Scientist: What is the target, and where does the binder sit?

Colleague: It is a PIN domain-containing protein from Pseudomonadota. The site is mostly helical, with hydrophobic patches among several arginines and a positively charged loop alongside.

Scientist: The target sequence is: MASNPPVAVYDACVLYPFHLRNILIQCAFDGLVEARWTDDIHDEWMRNLAANTPGLSIERLEATRDRMNAVLPEAVVEDHRPFIADLTLPDPDDRHVLAAAIAGKASVIVTWNLKDFPAINLLAHGVTSKSPDDFLTDLHTAFPEALISSVRSARHNLRKTVPSVEAFVDALEQGGLKKFSGVLRRNIAGLK

Our starting minibinder, 64 residues long, is: KLKNLTTRELIKYYSFEQIFSFSDEDDLSEESKEILKILKERREEVLEELKNPRAKAYFKKLLA

A model of the two together, with the target as the first chain:
Amino acid sequence: MASNPPVAVYDACVLYPFHLRNILIQCAFDGLVEARWTDDIHDEWMRNLAANTPGLSIERLEATRDRMNAVLPEAVVEDHRPFIADLTLPDPDDRHVLAAAIAGKASVIVTWNLKDFPAINLLAHGVTSKSPDDFLTDLHTAFPEALISSVRSARHNLRKTVPSVEAFVDALEQGGLKKFSGVLRRNIAGLK
Amino acid sequence: KLKNLTTRELIKYYSFEQIFSFSDEDDLSEESKEILKILKERREEVLEELKNPRAKAYFKKLLA
Repeated sequence: MASNPPVAVYDACVLYPFHLRNILIQCAFDGLVEARWTDDIHDEWMRNLAANTPGLSIERLEATRDRMNAVLPEAVVEDHRPFIADLTLPDPDDRHVLAAAIAGKASVIVTWNLKDFPAINLLAHGVTSKSPDDFLTDLHTAFPEALISSVRSARHNLRKTVPSVEAFVDALEQGGLKKFSGVLRRNIAGLK
Repeated sequence: KLKNLTTRELIKYYSFEQIFSFSDEDDLSEESKEILKILKERREEVLEELKNPRAKAYFKKLLA
């Protein structure tokens, strides 16, 4: 066994895209990361997804949230809000994410919005931010065989239409996982 | 067999498969249908295993 898994808050923006959420949850399910999230994080990705996806009901999204919390009960952080008032970030509306990291004892915030989480604001709390591309690439470095196995499992989660390995990796690259897709292309045999 | 799995494992497998389905909640796999049947038989144990109140409420309604 390599190092201990990182404890990481998943920001709403990395839970919004389907394929990225799939991989991130699978990695947490497999024990490669101790994921953390809050009702505020859930509300944000759910609200945005409902607003941008015609025909997708809030009831279906609430069921997905409740299943995520049932699968990963240790991910749920419930007492983050008291930390918010004392935090300073470029966008005050992002403070709940840093509060989640503090309350959940996470060392990493996984987010696309790195500019919203400057190192100067996070360092005092022992927290860093990483893009999901960097986060998954670093996870592969730490757990090379296990990470590839988790990505293979994530591909098979799409049971009605399991995409080809090539289509799956292409979708991840198109979604912004540029470095990580390169890792996956060098490990195609393990993804089948 | 599925009946040899713990209640915690069955909750996870049922819930995990359903996270990734956005098309039709009535379109359960045969495995998921069997898991649901076992979870209904273990309803009280399921509710004891679930700590998150929203997840507990969801399963309480689902397993009614």

Colleague: All structures and binding effects here are computed estimates, with no experimental test behind them.

Scientist: The first design is E17A+Y58V. Binder Glu17 grazes target Arg159, while Tyr58 lies against Ala63, Asp66 and Arg67, hydrogen bonding to the arginine. What happens?

Colleague: Predicted binding is reduced, and no reliable pose emerges. Valine probably cannot span the surface tyrosine covers, though either substitution could be responsible.

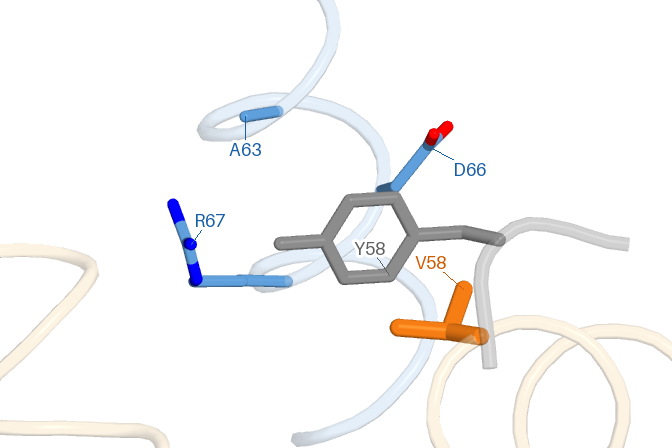
Y58V near target Ala63, Asp66 and Arg67, with the old side chain gray, the new one orange and target residues blue. The close-ups each come from a single predicted structure, whose polar contacts are dashed; a bond that most other predictions lack is treated as absent in the text.

Scientist: Back on the starting design, what about F20Y+R54V? Binder Phe20 touches target Phe18, Asn22 and Asn157; Arg54 forms a salt bridge with target Asp39 and rests against Arg65.

Colleague: It is a poorer predicted binder, with uncertain placement. Burying a hydroxyl or losing the salt bridge could each be costly.

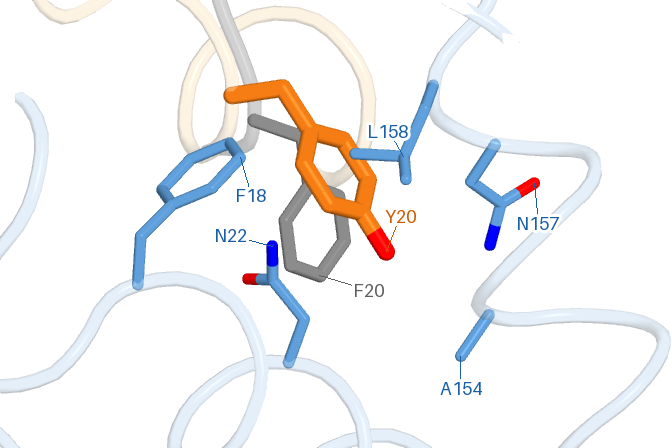
F20Y amid target Phe18, Asn22, Ala154, Asn157 and Leu158.

Scientist: And Y14S+S29T? Binder Tyr14, in helix 1, only brushes target Arg67, and the loop residue Ser29 has no consistent contact.

Colleague: Predicted binding is improved, making this the baseline, the design that further substitutions build on. Ser14 makes a backbone hydrogen bond with target Arg67, binder Ser15 also bonds to that arginine, and Thr29 meets target Lys160. A smaller side chain may let Arg67 approach, but neither substitution can be credited alone.

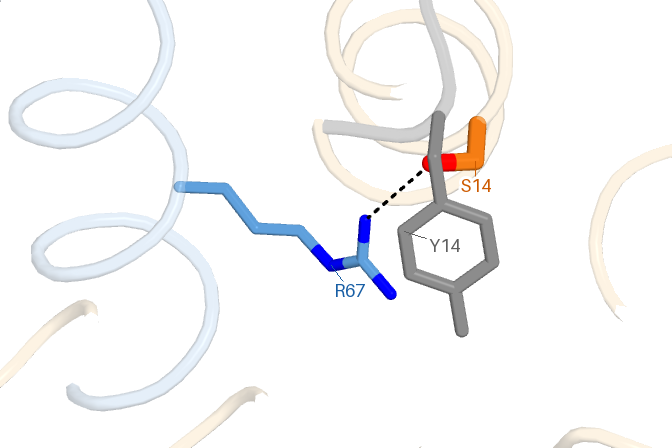
Y14S beside target Arg67.

Scientist: Y58M replaces the helix 3 tyrosine that covers target Ala63, Asp66 and Arg67. How does it fare?

Colleague: It is predicted to weaken binding greatly, leaving no well-defined complex. Methionine, like valine, has neither a ring nor a hydroxyl, which suggests that hydrophobicity alone is insufficient here.

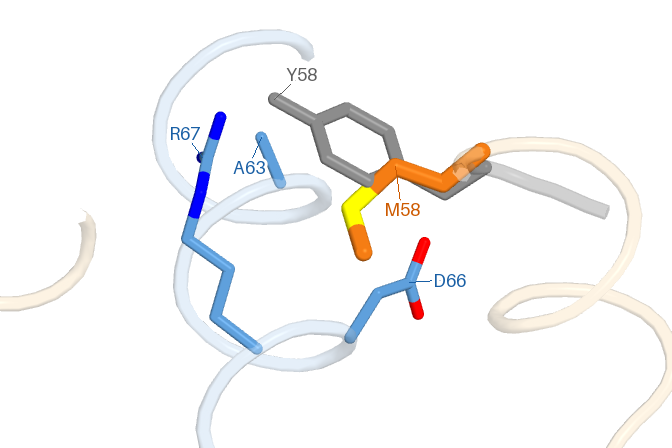
Y58M against target Ala63, Asp66 and Arg67.

Scientist: What about A55F, where the binder's helix 3 alanine rests on target Ala70?

Colleague: That is computed to be highly unfavorable, and the binder has no dependable position. The helices probably approach too closely to admit a phenyl ring.

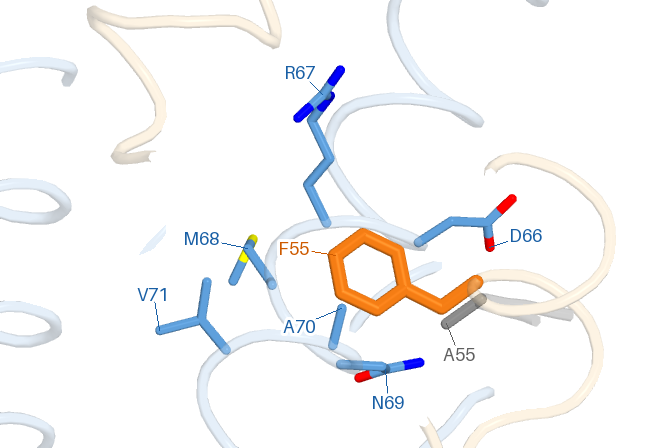
A55F laid onto the earlier design's pose, near target Asp66 through Val71.

Scientist: Binder Ile19, in helix 1, nestles against target Arg67 and Met68. What does I19W do?

Colleague: It gives a far poorer predicted binder, without a credible docking arrangement. The indole is likely too large for the space isoleucine fills.

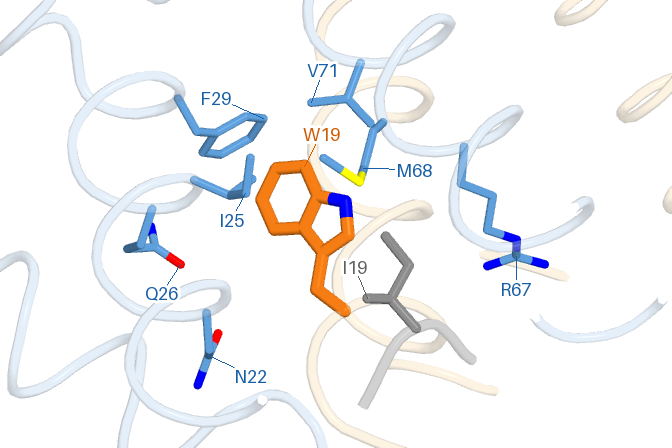
I19W among target residues including Ile25, Arg67, Met68 and Val71.

Scientist: Its neighbor Gln18 also leans on target Arg67. How does Q18D compare?

Colleague: Predicted binding is essentially unchanged, so the baseline keeps glutamine. Aspartate retains the contact and adds a salt bridge to Arg67, while binder Phe16 reaches target Gln26. The cost of stripping water from the charges may cancel the gain.

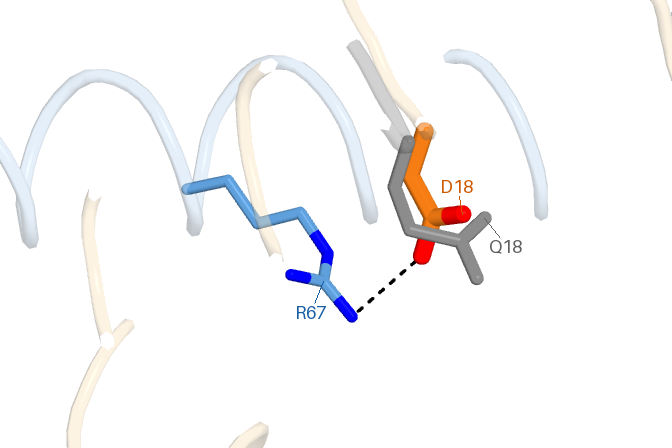
Q18D next to target Arg67.

Scientist: E17K reverses the charge of a binder glutamate that skims target Asn157, Arg159 and Lys160. What follows?

Colleague: Predicted binding is sharply reduced, and the pose is unresolved. Lysine probably repels that positive loop, since charges can interact without close packing.

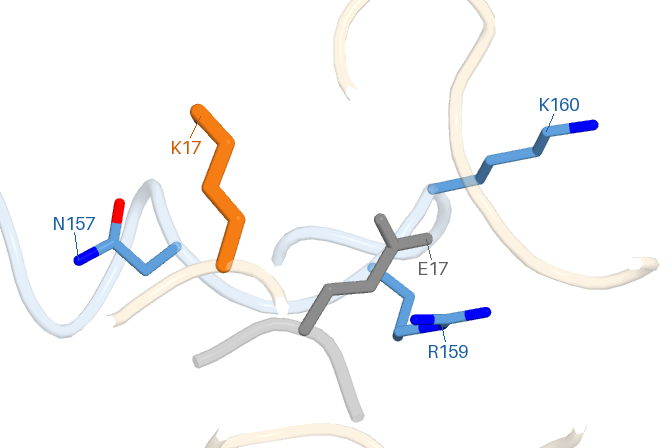
E17K near target Asn157, Arg159 and Lys160.

Scientist: And R8K+A55R? Binder Arg8 lightly touches target Phe29, Val71, Pro73 and Glu74, and Ala55 sits on target Ala70.

Colleague: The pair is computed to be very unfavorable, with no trustworthy pose. Arginine may crowd position 55, as suspected for phenylalanine, although R8K could contribute.

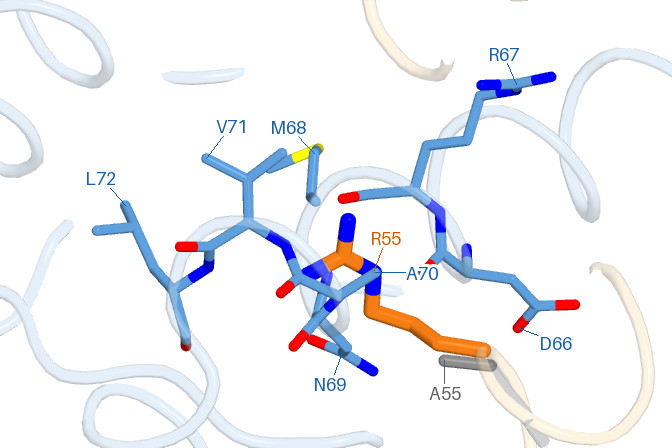
A55R laid onto the earlier design's pose, near target Asp66 through Leu72.

Scientist: In the baseline, the binder's loop residue Phe22 contacts target Leu56. What comes of F22E?

Colleague: It is predicted to strengthen binding and becomes the baseline. Glu22 lies against target Phe18, and binder Gln18 gains target Ala63, although Phe16 loses target Val71. An acid plausibly suits the positive surroundings.

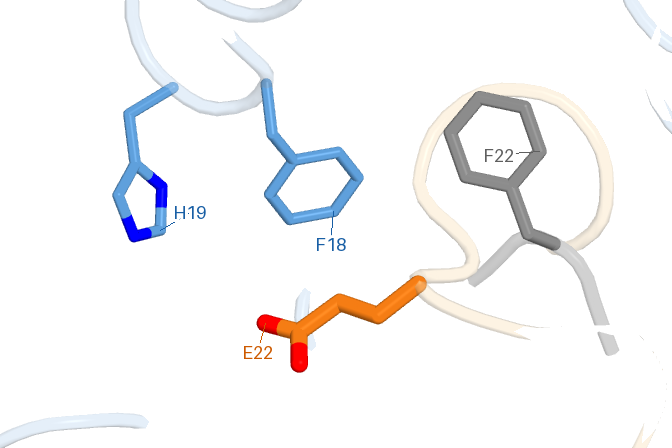
F22E near target Phe18 and His19, with the old binder laid onto the new pose.

Scientist: What if E22A then replaces that glutamate beside target Phe18?

Colleague: Predicted binding is reduced, so glutamate stays. Alanine scarcely reaches target Phe18 and Arg60, suggesting that glutamate's length or charge contributes something beyond removing the ring.

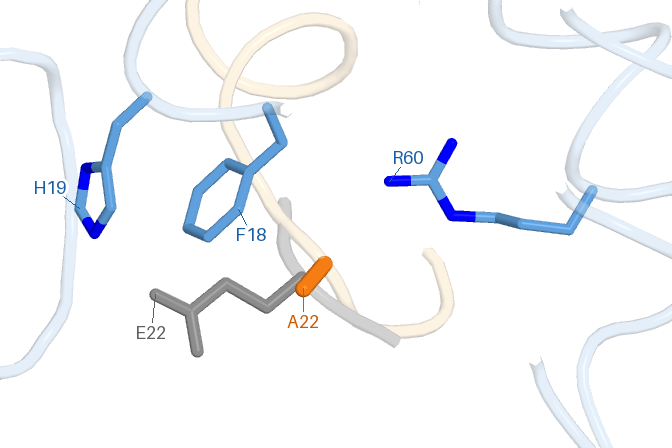
E22A near target Phe18, His19 and Arg60.

Scientist: Binder Phe59, in helix 3, presses against target Arg67. How about F59K?

Colleague: That design is a much poorer predicted binder and cannot be placed reliably. It trades an aromatic surface for a positive charge that may repel the arginine.

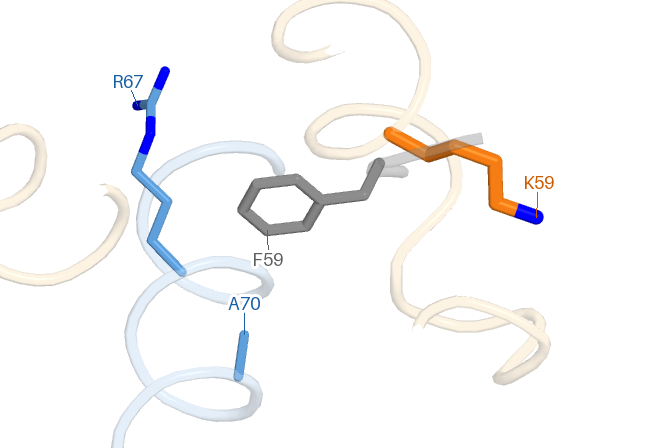
F59K beside target Arg67 and Ala70.

Scientist: Ser21 ends the binder's first helix, with backbone and side-chain hydrogen bonds to target Arg60. What does S21W do?

Colleague: It is computed to be unfavorable. Tryptophan contacts target Lys160 instead, and binder Glu17 gains a salt bridge to Arg159, but Ser14 loses its backbone bond with target Arg67 and Gln18 leaves target Arg60 and Ala63. The bulky ring may shift the helix at a net cost.

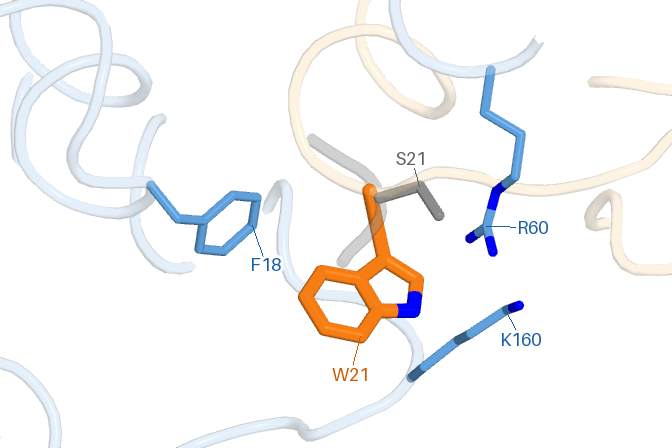
S21W among target Phe18, Arg60 and Lys160.

Scientist: And S14Q+R54H? Binder Ser14 hydrogen bonds to target Arg67, while Arg54 pairs with target Asp39 and touches Arg65 and Asp66.

Colleague: Predicted binding is greatly reduced. Gln14 has no stable contact, and binder Ser15 loses its bond to Arg67 too. His54 still touches Arg65 but lacks the salt bridge. Two polar anchors seem to be disrupted, and their shares cannot be separated.

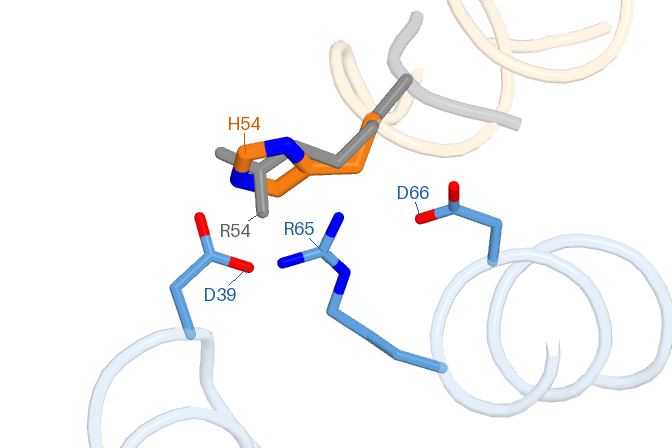
R54H near target Asp39, Arg65 and Asp66.

Scientist: F59N puts a neutral amide in place of the binder ring lying on target Arg67. What is the result?

Colleague: It is predicted to weaken binding severely, with no convincing bound arrangement. Because asparagine and lysine both fare badly, lost aromatic packing is a likelier common cause than charge repulsion.

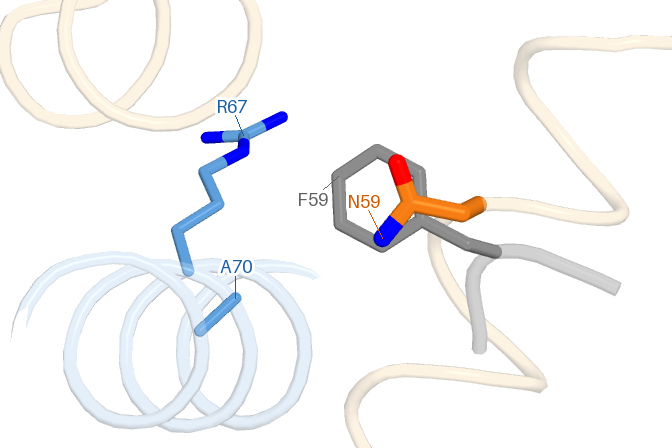
F59N beside target Arg67 and Ala70.

Scientist: What about S21N, at the binder serine that bonds to target Arg60?

Colleague: This is a far better predicted binder and becomes the baseline. Asn21 hydrogen bonds to the backbone of target Asn157, Arg159 and Lys160 and fits against Leu158 and Lys160. Binder Phe20 gains target Ala154 and Leu158, while Gln18 lets go of target Arg60. The short amide seems to match the loop's exposed backbone well enough to outweigh the losses.

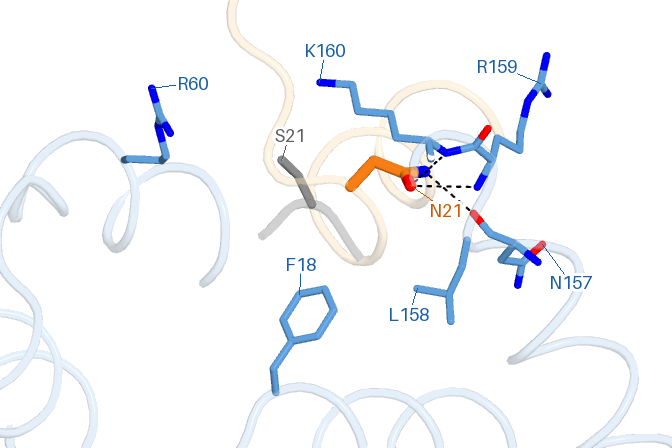
S21N with target Phe18, Arg60 and Asn157 through Lys160.

Scientist: Binder Phe20 now sits among target Asn22, Ala154, Asn157 and Leu158. How does F20N fare?

Colleague: It is computed to be strongly unfavorable. Asn20 hydrogen bonds to Asn22 and still touches Leu158, but loses Ala154 and Asn157, and binder Asn21 loses its bond to Asn157. A new hydrogen bond apparently cannot replace the ring's packing.

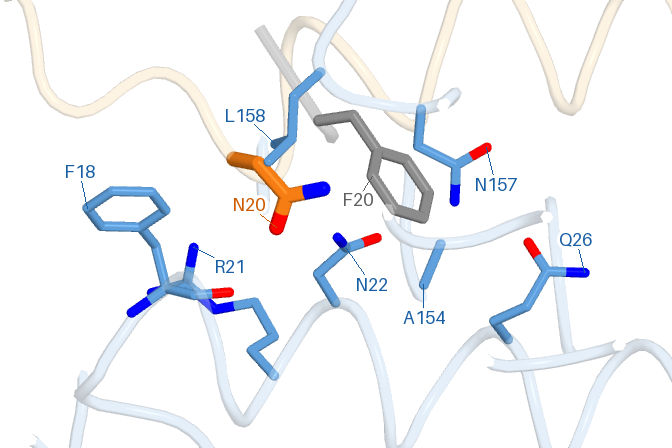
F20N among target residues including Asn22, Ala154, Asn157 and Leu158.

Scientist: And F20Q+R54K, changing that same ring along with the binder arginine paired with target Asp39?

Colleague: Predicted binding is much reduced. Gln20 behaves like asparagine, bonding to target Asn22 and touching Leu158, and binder Asn21 again loses its bond to target Asn157. Lys54 makes no salt bridge yet remains near the positive target Arg65. Both substitutions may hurt.

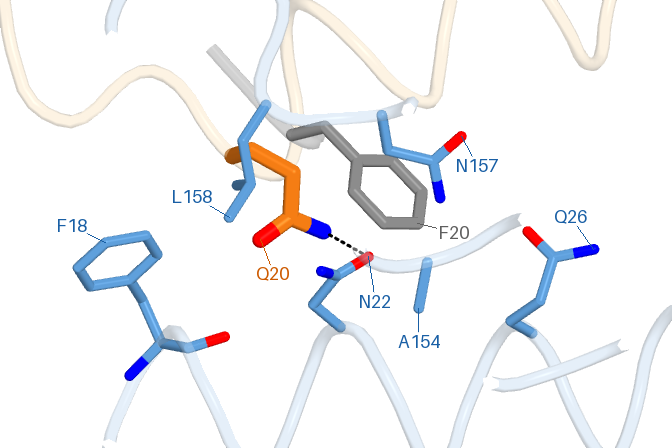
F20Q among target residues including Asn22, Ala154, Asn157 and Leu158.

Scientist: Which design is best overall?

Colleague: The one carrying Y14S+S21N+F22E+S29T, a far better predicted binder than the start, with a confidently modeled interface. Its sequence is: KLKNLTTRELIKYSSFEQIFNESDEDDLTEESKEILKILKERREEVLEELKNPRAKAYFKKLLA

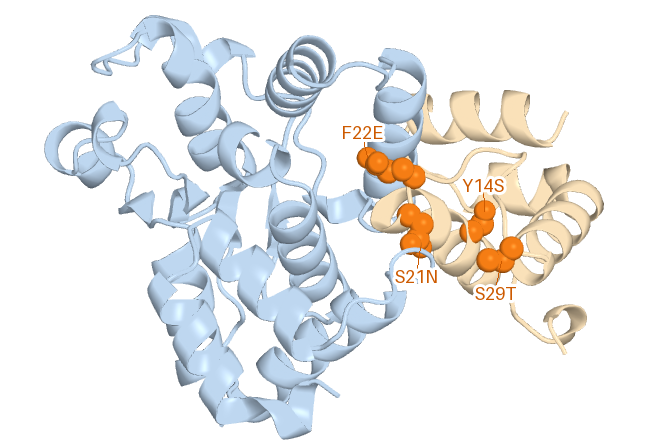
The final complex, with the target pale blue, the binder pale orange and side chains that differ from the start as orange spheres.

Scientist: So what does this target want from a binder?

Colleague: The predictions favor closely fitted packing from two helices. In binder helix 1, Phe16 covers target Phe29 and Val71, Ile19 meets target Arg67 and Met68, and Phe20 fills the space by target Ala154 and Leu158. Helix 3 does best with a small residue at 55, facing target Ala70, and aromatics at 58 and 59 against target Arg67. That arginine is a hub, also hydrogen bonding with binder Ser14, Ser15 and Tyr58.

Around this core, the models favor asparagine at binder position 21 to engage the target loop's backbone, and arginine at 54 to reach target Asp39, though position 54 changes only in paired substitutions. Acids complement the positive rim: in the final model, binder Glu22, Asp24, Asp27 and Glu31 pair with target Arg21, Arg60, Lys160 and Arg159, respectively.

Scientist: And what should a designer avoid?

Colleague: The predictions disfavor large side chains at binder positions 21 and 55, tryptophan at 19, a positive charge at 17, and removing the rings at 20, 58 or 59. An added salt bridge or hydrogen bond need not improve predicted binding, especially when it comes at the expense of packing.